A protein surface that mixes methionines and leucines with arginines and a glutamate poses a double chemical problem: a binder has to cover the greasy side chains while leaving the charged ones either paired or open to water. The site studied here, a largely helical patch on the transcriptional repressor NrdR from candidate-phyla bacteria, was of this kind.

Target sequence: MKCPYCRAETTDVYNSRPTKFGTQIWRRRRCLSCHESFTTYEAADLGFMKVMKKSGKRERYSRAKLFSGIYGAFLEISGKQNVVDAVTDTVESRILDTKKEEIHTDQIAQIVLATLKHYNMAAFMRYLANQADVVNEAQLRRELKKY

Starting minibinder, 63 residues: GREELFRLALVAFVFASEESRPGETFEQALDRLIPDLTPEERQFILDRFANNPEWLERFRRSQ

Predicted starting complex, target first:
Amino acid sequence: MKCPYCRAETTDVYNSRPTKFGTQIWRRRRCLSCHESFTTYEAADLGFMKVMKKSGKRERYSRAKLFSGIYGAFLEISGKQNVVDAVTDTVESRILDTKKEEIHTDQIAQIVLATLKHYNMAAFMRYLANQADVVNEAQLRRELKKY
Amino acid sequence: GREELFRLALVAFVFASEESRPGETFEQALDRLIPDLTPEERQFILDRFANNPEWLERFRRSQ
């Protein structure tokens, strides 16, 4: 693997540990040319999945887009990034449990809401309040019954 | 934003109406059901409920 500082090909792994209940591999690497150390993570890539948008457009799954949507539901607090990262991991695991290669944005939103309800009720409410297709009370009552 | 707060208040009202207990005030239901609200969000929701006669009546009927 190339060093991110000097781009030399001469980097070594000198420590490895399983993380996130074995779903990731944390590696500590050292460049033999510039002597800088850096961390890498190995994880399953969900980029093979397609997300169907309400517009009918299909795009590749993006963890960054999922993370950003969840991040907006939480207040600025110490450790927010770690909390949102953990919620995102749970949502990704549940997406994989569907065993589908295509998923609609509404199905992703339902998985996020179901996850948030058990984790942080205010975040659940903020995420639900920001869903564009919930425009009146009757629609909201129907959505709430799902969770 | 302000629009997000209005939508949050609507969501909180509907949820509390569905999940309130007999004899529980809206404030008590809100505090039990959504304990992670900021003081600002909580006060906004309570003020909107108190100034909405339709919500007051519907909350009472939901119990």

All structures and binding outcomes described here were computed rather than measured. Each candidate carried one or more swaps made in the parent sequence, meaning the best design up to that point, and was compared with it. Swaps were always in the binder; residues cited with numbers up to 63 belong to the binder, and those with higher numbers to the target.

## Candidate 1: E4H and I34M

Binder E4, in helix 1, only grazed target N130, while the loop residue I34 lay against M121, A122 and M125. With both swapped, predicted binding was weaker, and the parent sequence was retained.

H4 rested on R126 and hydrogen-bonded to N130, and D36 exchanged its packing on N120 for hydrogen bonds to N120 and R126. M34, however, reached only M125. The new polar contacts may not have repaid the lost nonpolar cover, though neither swap was tested alone.

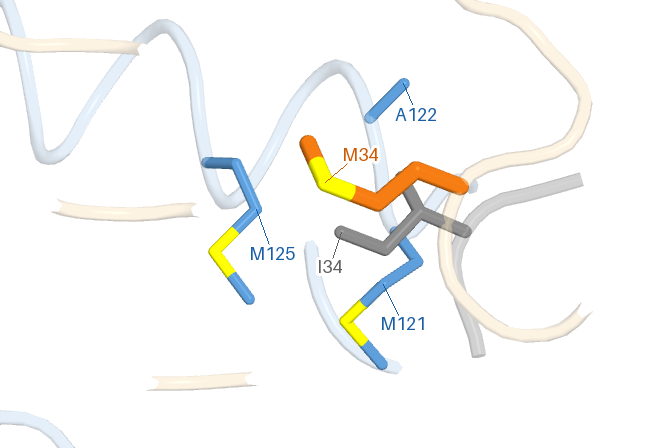
I34M beside target M121, A122 and M125, with the old side chain in gray, the new one in orange and target residues in blue. The close-ups each come from a single predicted structure, whose polar contacts are dashed; the text follows the consensus of the predictions, so the two can differ.

## Candidate 2: F15Y

F15 projected from helix 1 onto target M121, M125 and L144. Adding a hydroxyl to its ring was predicted to be advantageous, and Y15 entered the parent sequence.

Tyrosine touched the same residues, so the contacts did not explain the gain. Possibly the ring preserved the hydrophobic fit while its polar tip better suited the edge of the patch.

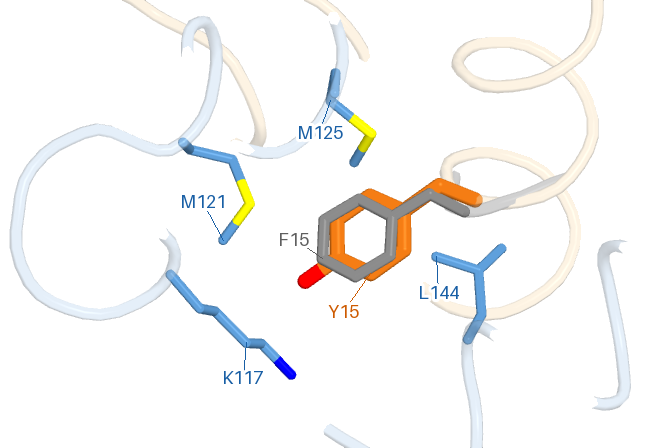
F15Y with target K117, M121, M125 and L144.

## Candidate 3: L33W, I34D and D36T

L33 in helix 2 brushed target M121, and I34 covered M121, A122 and M125. Further along the loop, D36 leaned on N120 and had a backbone hydrogen bond with R126. The swaps were predicted to be severely damaging and were discarded.

No reliable bound arrangement emerged. A plausible cause was I34D, since burying a carboxylate against methionines strips it of water without supplying a partner, but the other swaps may have contributed.

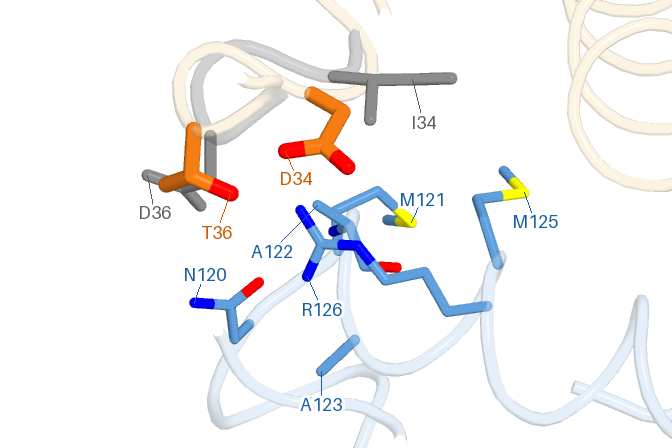
I34D and D36T laid onto the earlier pose, near target N120, M121, A122, M125 and R126.

## Candidate 4: E18R, D36E and E41R

E18 in helix 1 and E41 in helix 3 formed salt bridges with target R141 and R126, respectively, while D36 contacted N120 and R126. The modelled interaction got far weaker, leaving the parent sequence unchanged.

The binder settled in a different position, with R18 skimming Q110 and L113 and neither E36 nor R41 holding a lasting contact. Placing positive charges opposite both target arginines probably disfavored the original arrangement.

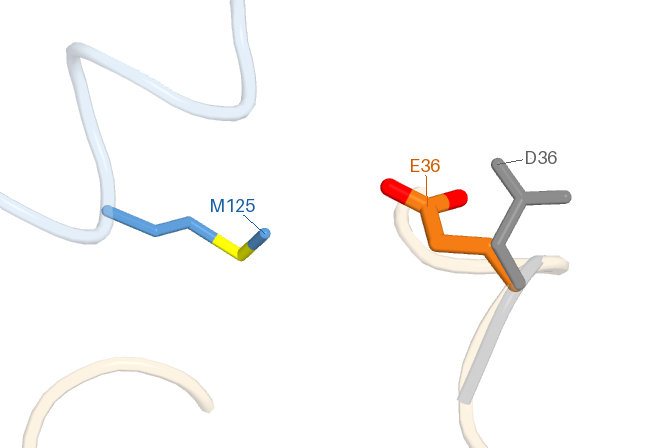
D36E near target M125, with the old binder laid onto the new pose.

## Candidate 5: S17V

S17, in helix 1, had no persistent partner on the target. Valine was predicted to be tolerated, with no clear benefit, so serine stayed.

V17 likewise stayed clear of the target, which probably explains why exchanging a small polar side chain for a nonpolar one mattered little here.

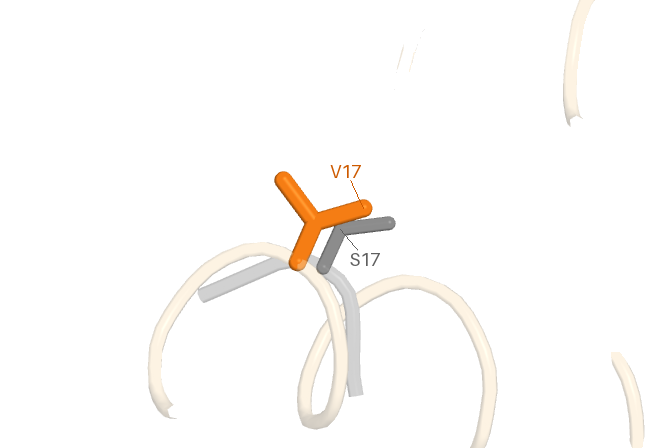
S17V, with no target residue close enough to be drawn.

## Candidate 6: R7Y and E18D

R7, in helix 1, lay against target A129 and hydrogen-bonded to its backbone; E18 paired with R141. Together the swaps were predicted to destabilize the complex, and neither was kept.

Y7 still covered A129 but made no hydrogen bond, whereas D18 touched R141 and preserved the salt bridge. The lost backbone bond was therefore the likelier cause, although a cost from aspartate, a poorer helix former than glutamate, could not be excluded.

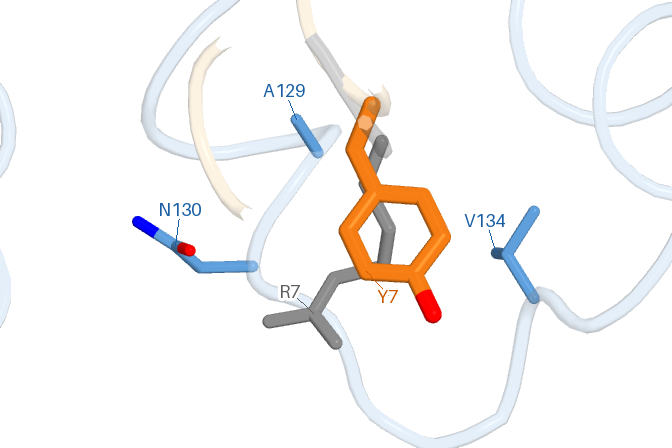
R7Y with target A129, N130 and V134.

## Candidate 7: R7Y and Y15P

R7 held the backbone of target A129, and Y15 sat on M121, M125 and L144. Predicted binding was much weaker after these swaps, and the parent sequence stood.

The binder could not be placed with confidence. Proline lacks the amide hydrogen needed within a helix, so it may have distorted helix 1 as well as removing a large hydrophobic contact, on top of any cost from R7Y.

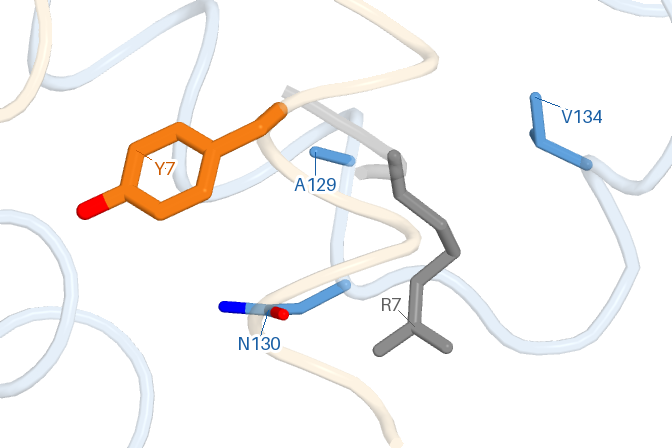
R7Y laid onto the earlier pose, beside target A129, N130 and V134.

## Candidate 8: V14T

V14, in helix 1, nestled among target E137, L140, R141 and L144. The modelled interaction stayed about as strong with threonine, and valine was retained.

T14 met the same residues, and neighboring F13 came to rest on E137. Threonine has nearly the branched shape of valine, suggesting that shape counted for more than strict hydrophobicity at this partly charged spot.

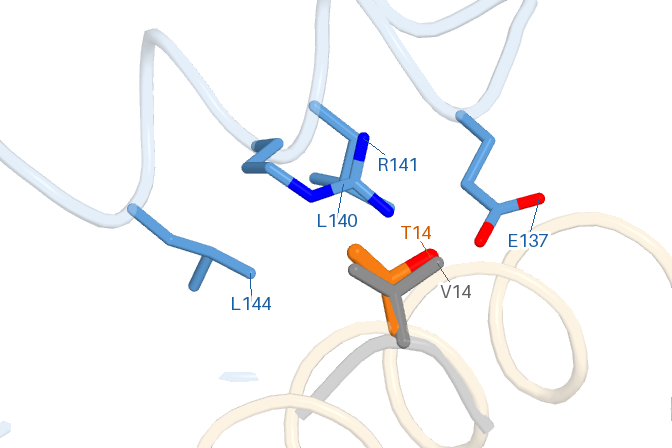
V14T among target E137, L140, R141 and L144.

## Candidate 9: F13W and D36E

F13 in helix 1 made only glancing contact with target E137, while D36 engaged N120 and R126. Enlarging both was predicted to destabilize the complex greatly, and the candidate was dropped.

There was no dependable bound structure from which to read a cause. The bulkier ring or the longer acid may have fitted poorly, even though each swap stayed within its chemical class.

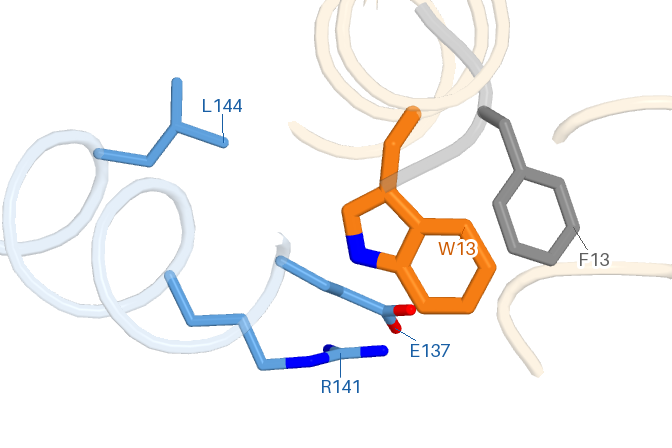
F13W laid onto the earlier pose, near target E137, R141 and L144.

## Candidate 10: D36E and L37A

In the binder's loop, D36 touched target N120 and had its backbone hydrogen bond with R126, while L37 lightly met A122 and R126. This pair of swaps was predicted to be damaging and was not adopted.

E36 remained on N120 but the hydrogen bond disappeared; A37 kept the same faint contacts. Either swap might have shifted the loop enough to break that bond.

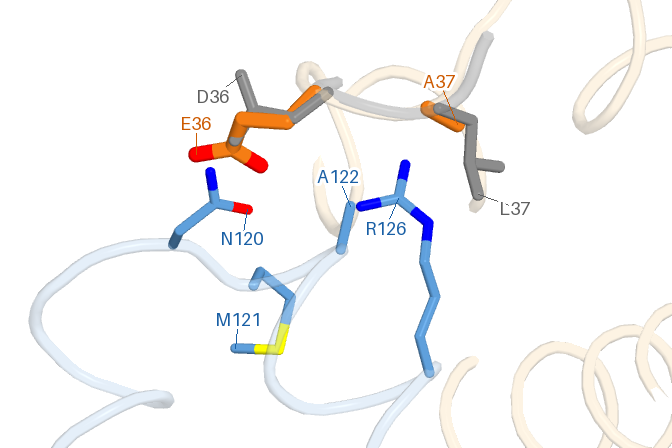
D36E and L37A with target N120, M121, A122 and R126.

## Candidate 11: V11A, E18M and S20Q

V11 in helix 1 contacted target M125, A129 and L140, E18 paired with R141, and the loop residue S20 had no regular partner. The modelled interaction got stronger, and all three swaps passed into the parent sequence.

A11 touched only L140, while M18 gave up the salt bridge to lie along R141 and L144. In helix 4, R60 replaced R58 as the partner of E137, and R58 no longer sat near the like-charged R141. Wider nonpolar cover at position 18 and reduced repulsion could both have helped, but no single swap could be credited.

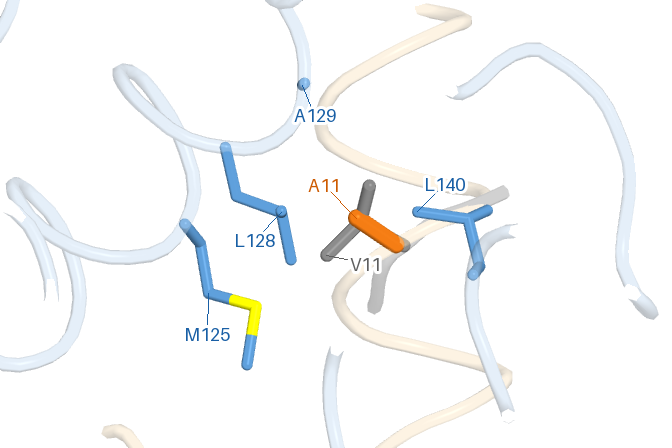
V11A with target M125, L128, A129 and L140.

## Candidate 12: A11V, Y15E and S17V

A11 touched target L140, Y15 covered M121, M125 and L144, and S17 remained off the interface. The combination was predicted to be highly damaging, so the parent sequence was kept.

No trustworthy placement was found. Valine had been accommodated earlier at both 11 and 17, so suspicion fell mainly on Y15E, which would press a charge into the hydrophobic patch.

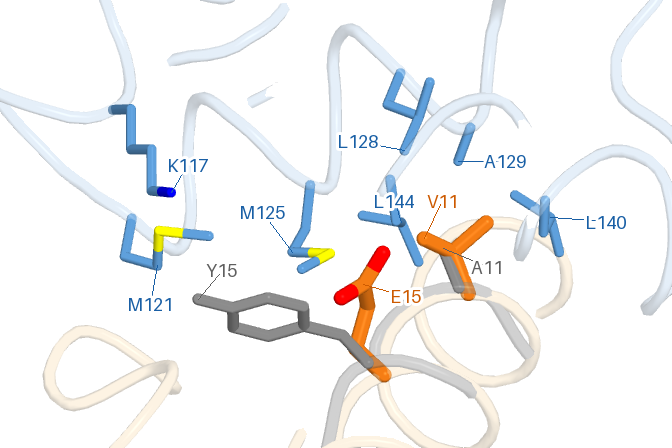
Y15E and A11V laid onto the earlier pose, near target M121, M125, A129, L140 and L144.

## Candidate 13: L10R, I34R and E41Q

L10 in helix 1 rested on target L140, I34 lay on M121, A122 and M125, and E41 paired with R126. Far weaker binding was predicted, and the swaps were abandoned.

The bound geometry was left uncertain. Two nonpolar contact residues had become charged and a salt-bridging acid had become neutral; any of these changes might have been costly.

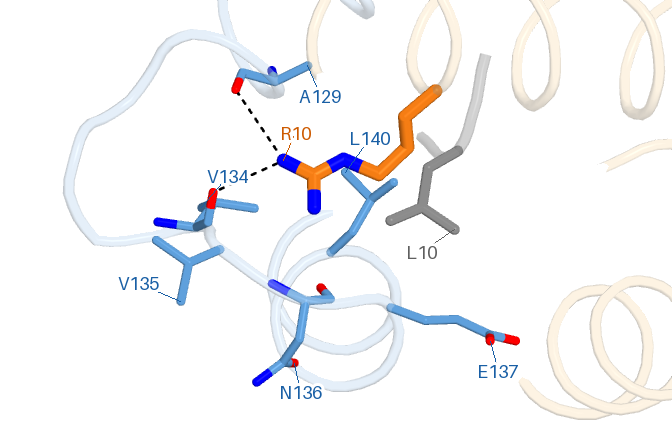
L10R with target A129, V134, V135, N136, E137 and L140.

## Candidate 14: L8M, Y15L and L37I

L8 in helix 1 lay against target M125 and R126, Y15 against M121, M125 and L144, and L37 just reached A122. Predicted binding was essentially unchanged, and the parent sequence was not replaced.

M8 and I37 reproduced the earlier contacts, while L15 kept M125 and L144 but lost M121. At least in this combination, a sizeable nonpolar side chain seemed able to stand in for the ring at position 15.

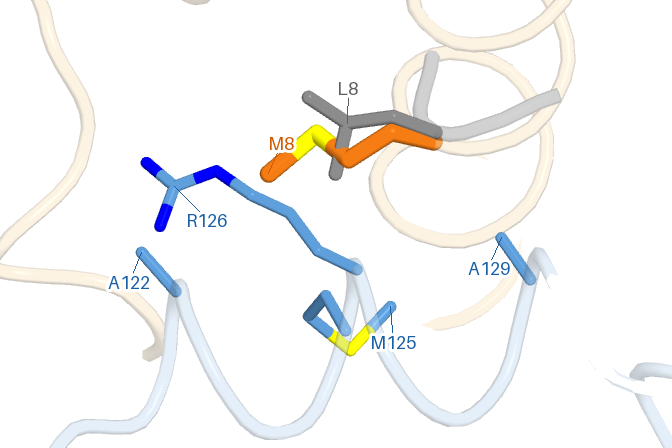
L8M with target A122, M125, R126 and A129.

## Candidate 15: R7T, L33F and R60H

R7 hydrogen-bonded to the target backbone at A129 and Q131, L33 grazed M121, and R60 formed a salt bridge with E137. These swaps were predicted to destabilize the complex severely, and none was carried forward.

T7 touched A129 without the hydrogen bonds, F33 still only grazed M121, and H60 lost hold of the target. R58 took over E137, and D36 gained hydrogen bonds with N120 and R126. Because the salt bridge was replaced, the loss of arginine's long reach at position 7 seemed the likeliest explanation.

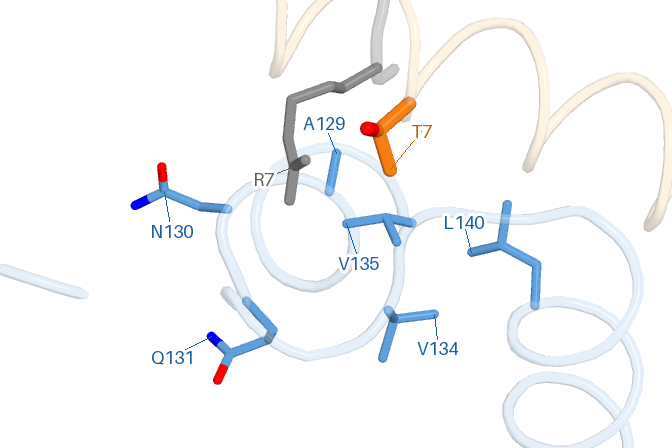
R7T near target A129, N130, Q131 and V134.

## Candidate 16: F6E and S17V

Neither F6 nor S17, both in helix 1, made sustained contact with the target. Swapping them was predicted to stabilize the complex, and this candidate became the parent sequence.

E6 remained off the interface, V17 brushed R141, and the salt bridge to E137 passed from R60 back to R58. These small changes did not readily explain the gain. S17V alone had been neutral in an earlier parent sequence, so F6E or the altered surroundings of V17 may have mattered.

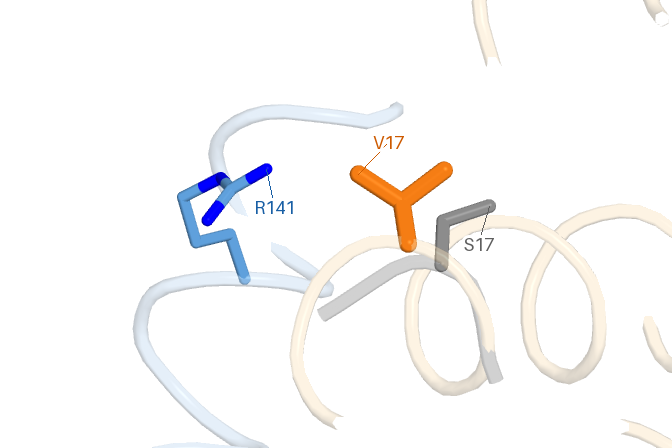
S17V beside target R141.

## Candidate 17: E4S and V17E

E4 and V17 were in marginal contact with target N130 and R141, respectively. The swaps were predicted to be tolerated but brought no advantage, and were left out.

S4 still skimmed N130, and E17 formed a salt bridge with R141, while L10 lost its contact with N136. An exposed ion pair often gains little over leaving both charges in water, which may have been the case here.

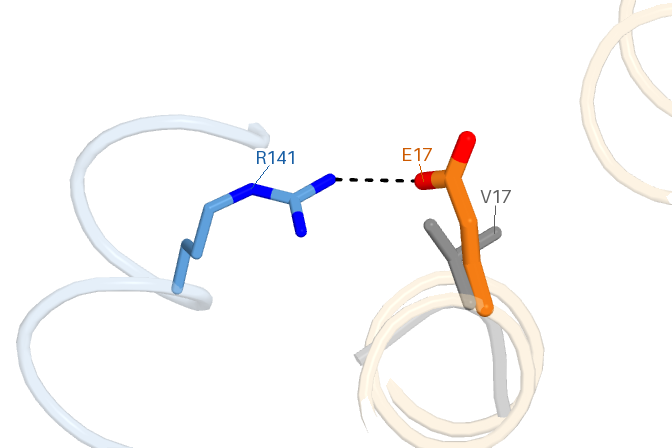
V17E beside target R141.

## The final design and what the target favored

Candidate 16 was the best overall. It carried F6E, V11A, F15Y, S17V, E18M and S20Q, had a confidently modelled interface, and was predicted to bind far more strongly than the starting design.

Final sequence: GREELERLALAAFVYAVMEQRPGETFEQALDRLIPDLTPEERQFILDRFANNPEWLERFRRSQ

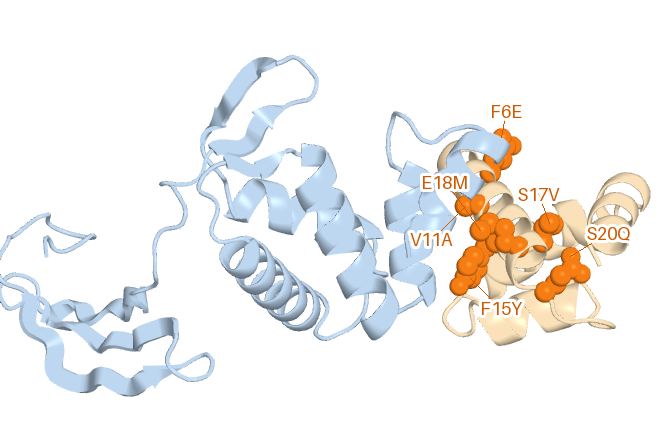
The whole final complex, with the target in pale blue, the binder in pale orange and side chains that differ from the start as orange spheres.

The predictions favored a largely nonpolar face on binder helix 1, with L8, L10, A11, V14, Y15 and M18 spread over target M121, M125, L140 and L144, and with I34 covering the methionines from the loop. Small side chains suited position 11, valine or threonine suited 14, and 15 called for hydrophobic bulk, with tyrosine preferred to phenylalanine. Around this core, the favored designs had R7 bonded to the target backbone, D36 against N120, E41 paired with R126, and a helix 4 arginine paired with E137.

The predictions argued against charges at binder positions 10, 15 and 34, proline within helix 1, arginines facing target R126 and R141, and replacing R7 or D36. Each of these warnings came from candidates with several swaps, so the blame placed on any one position remained an inference.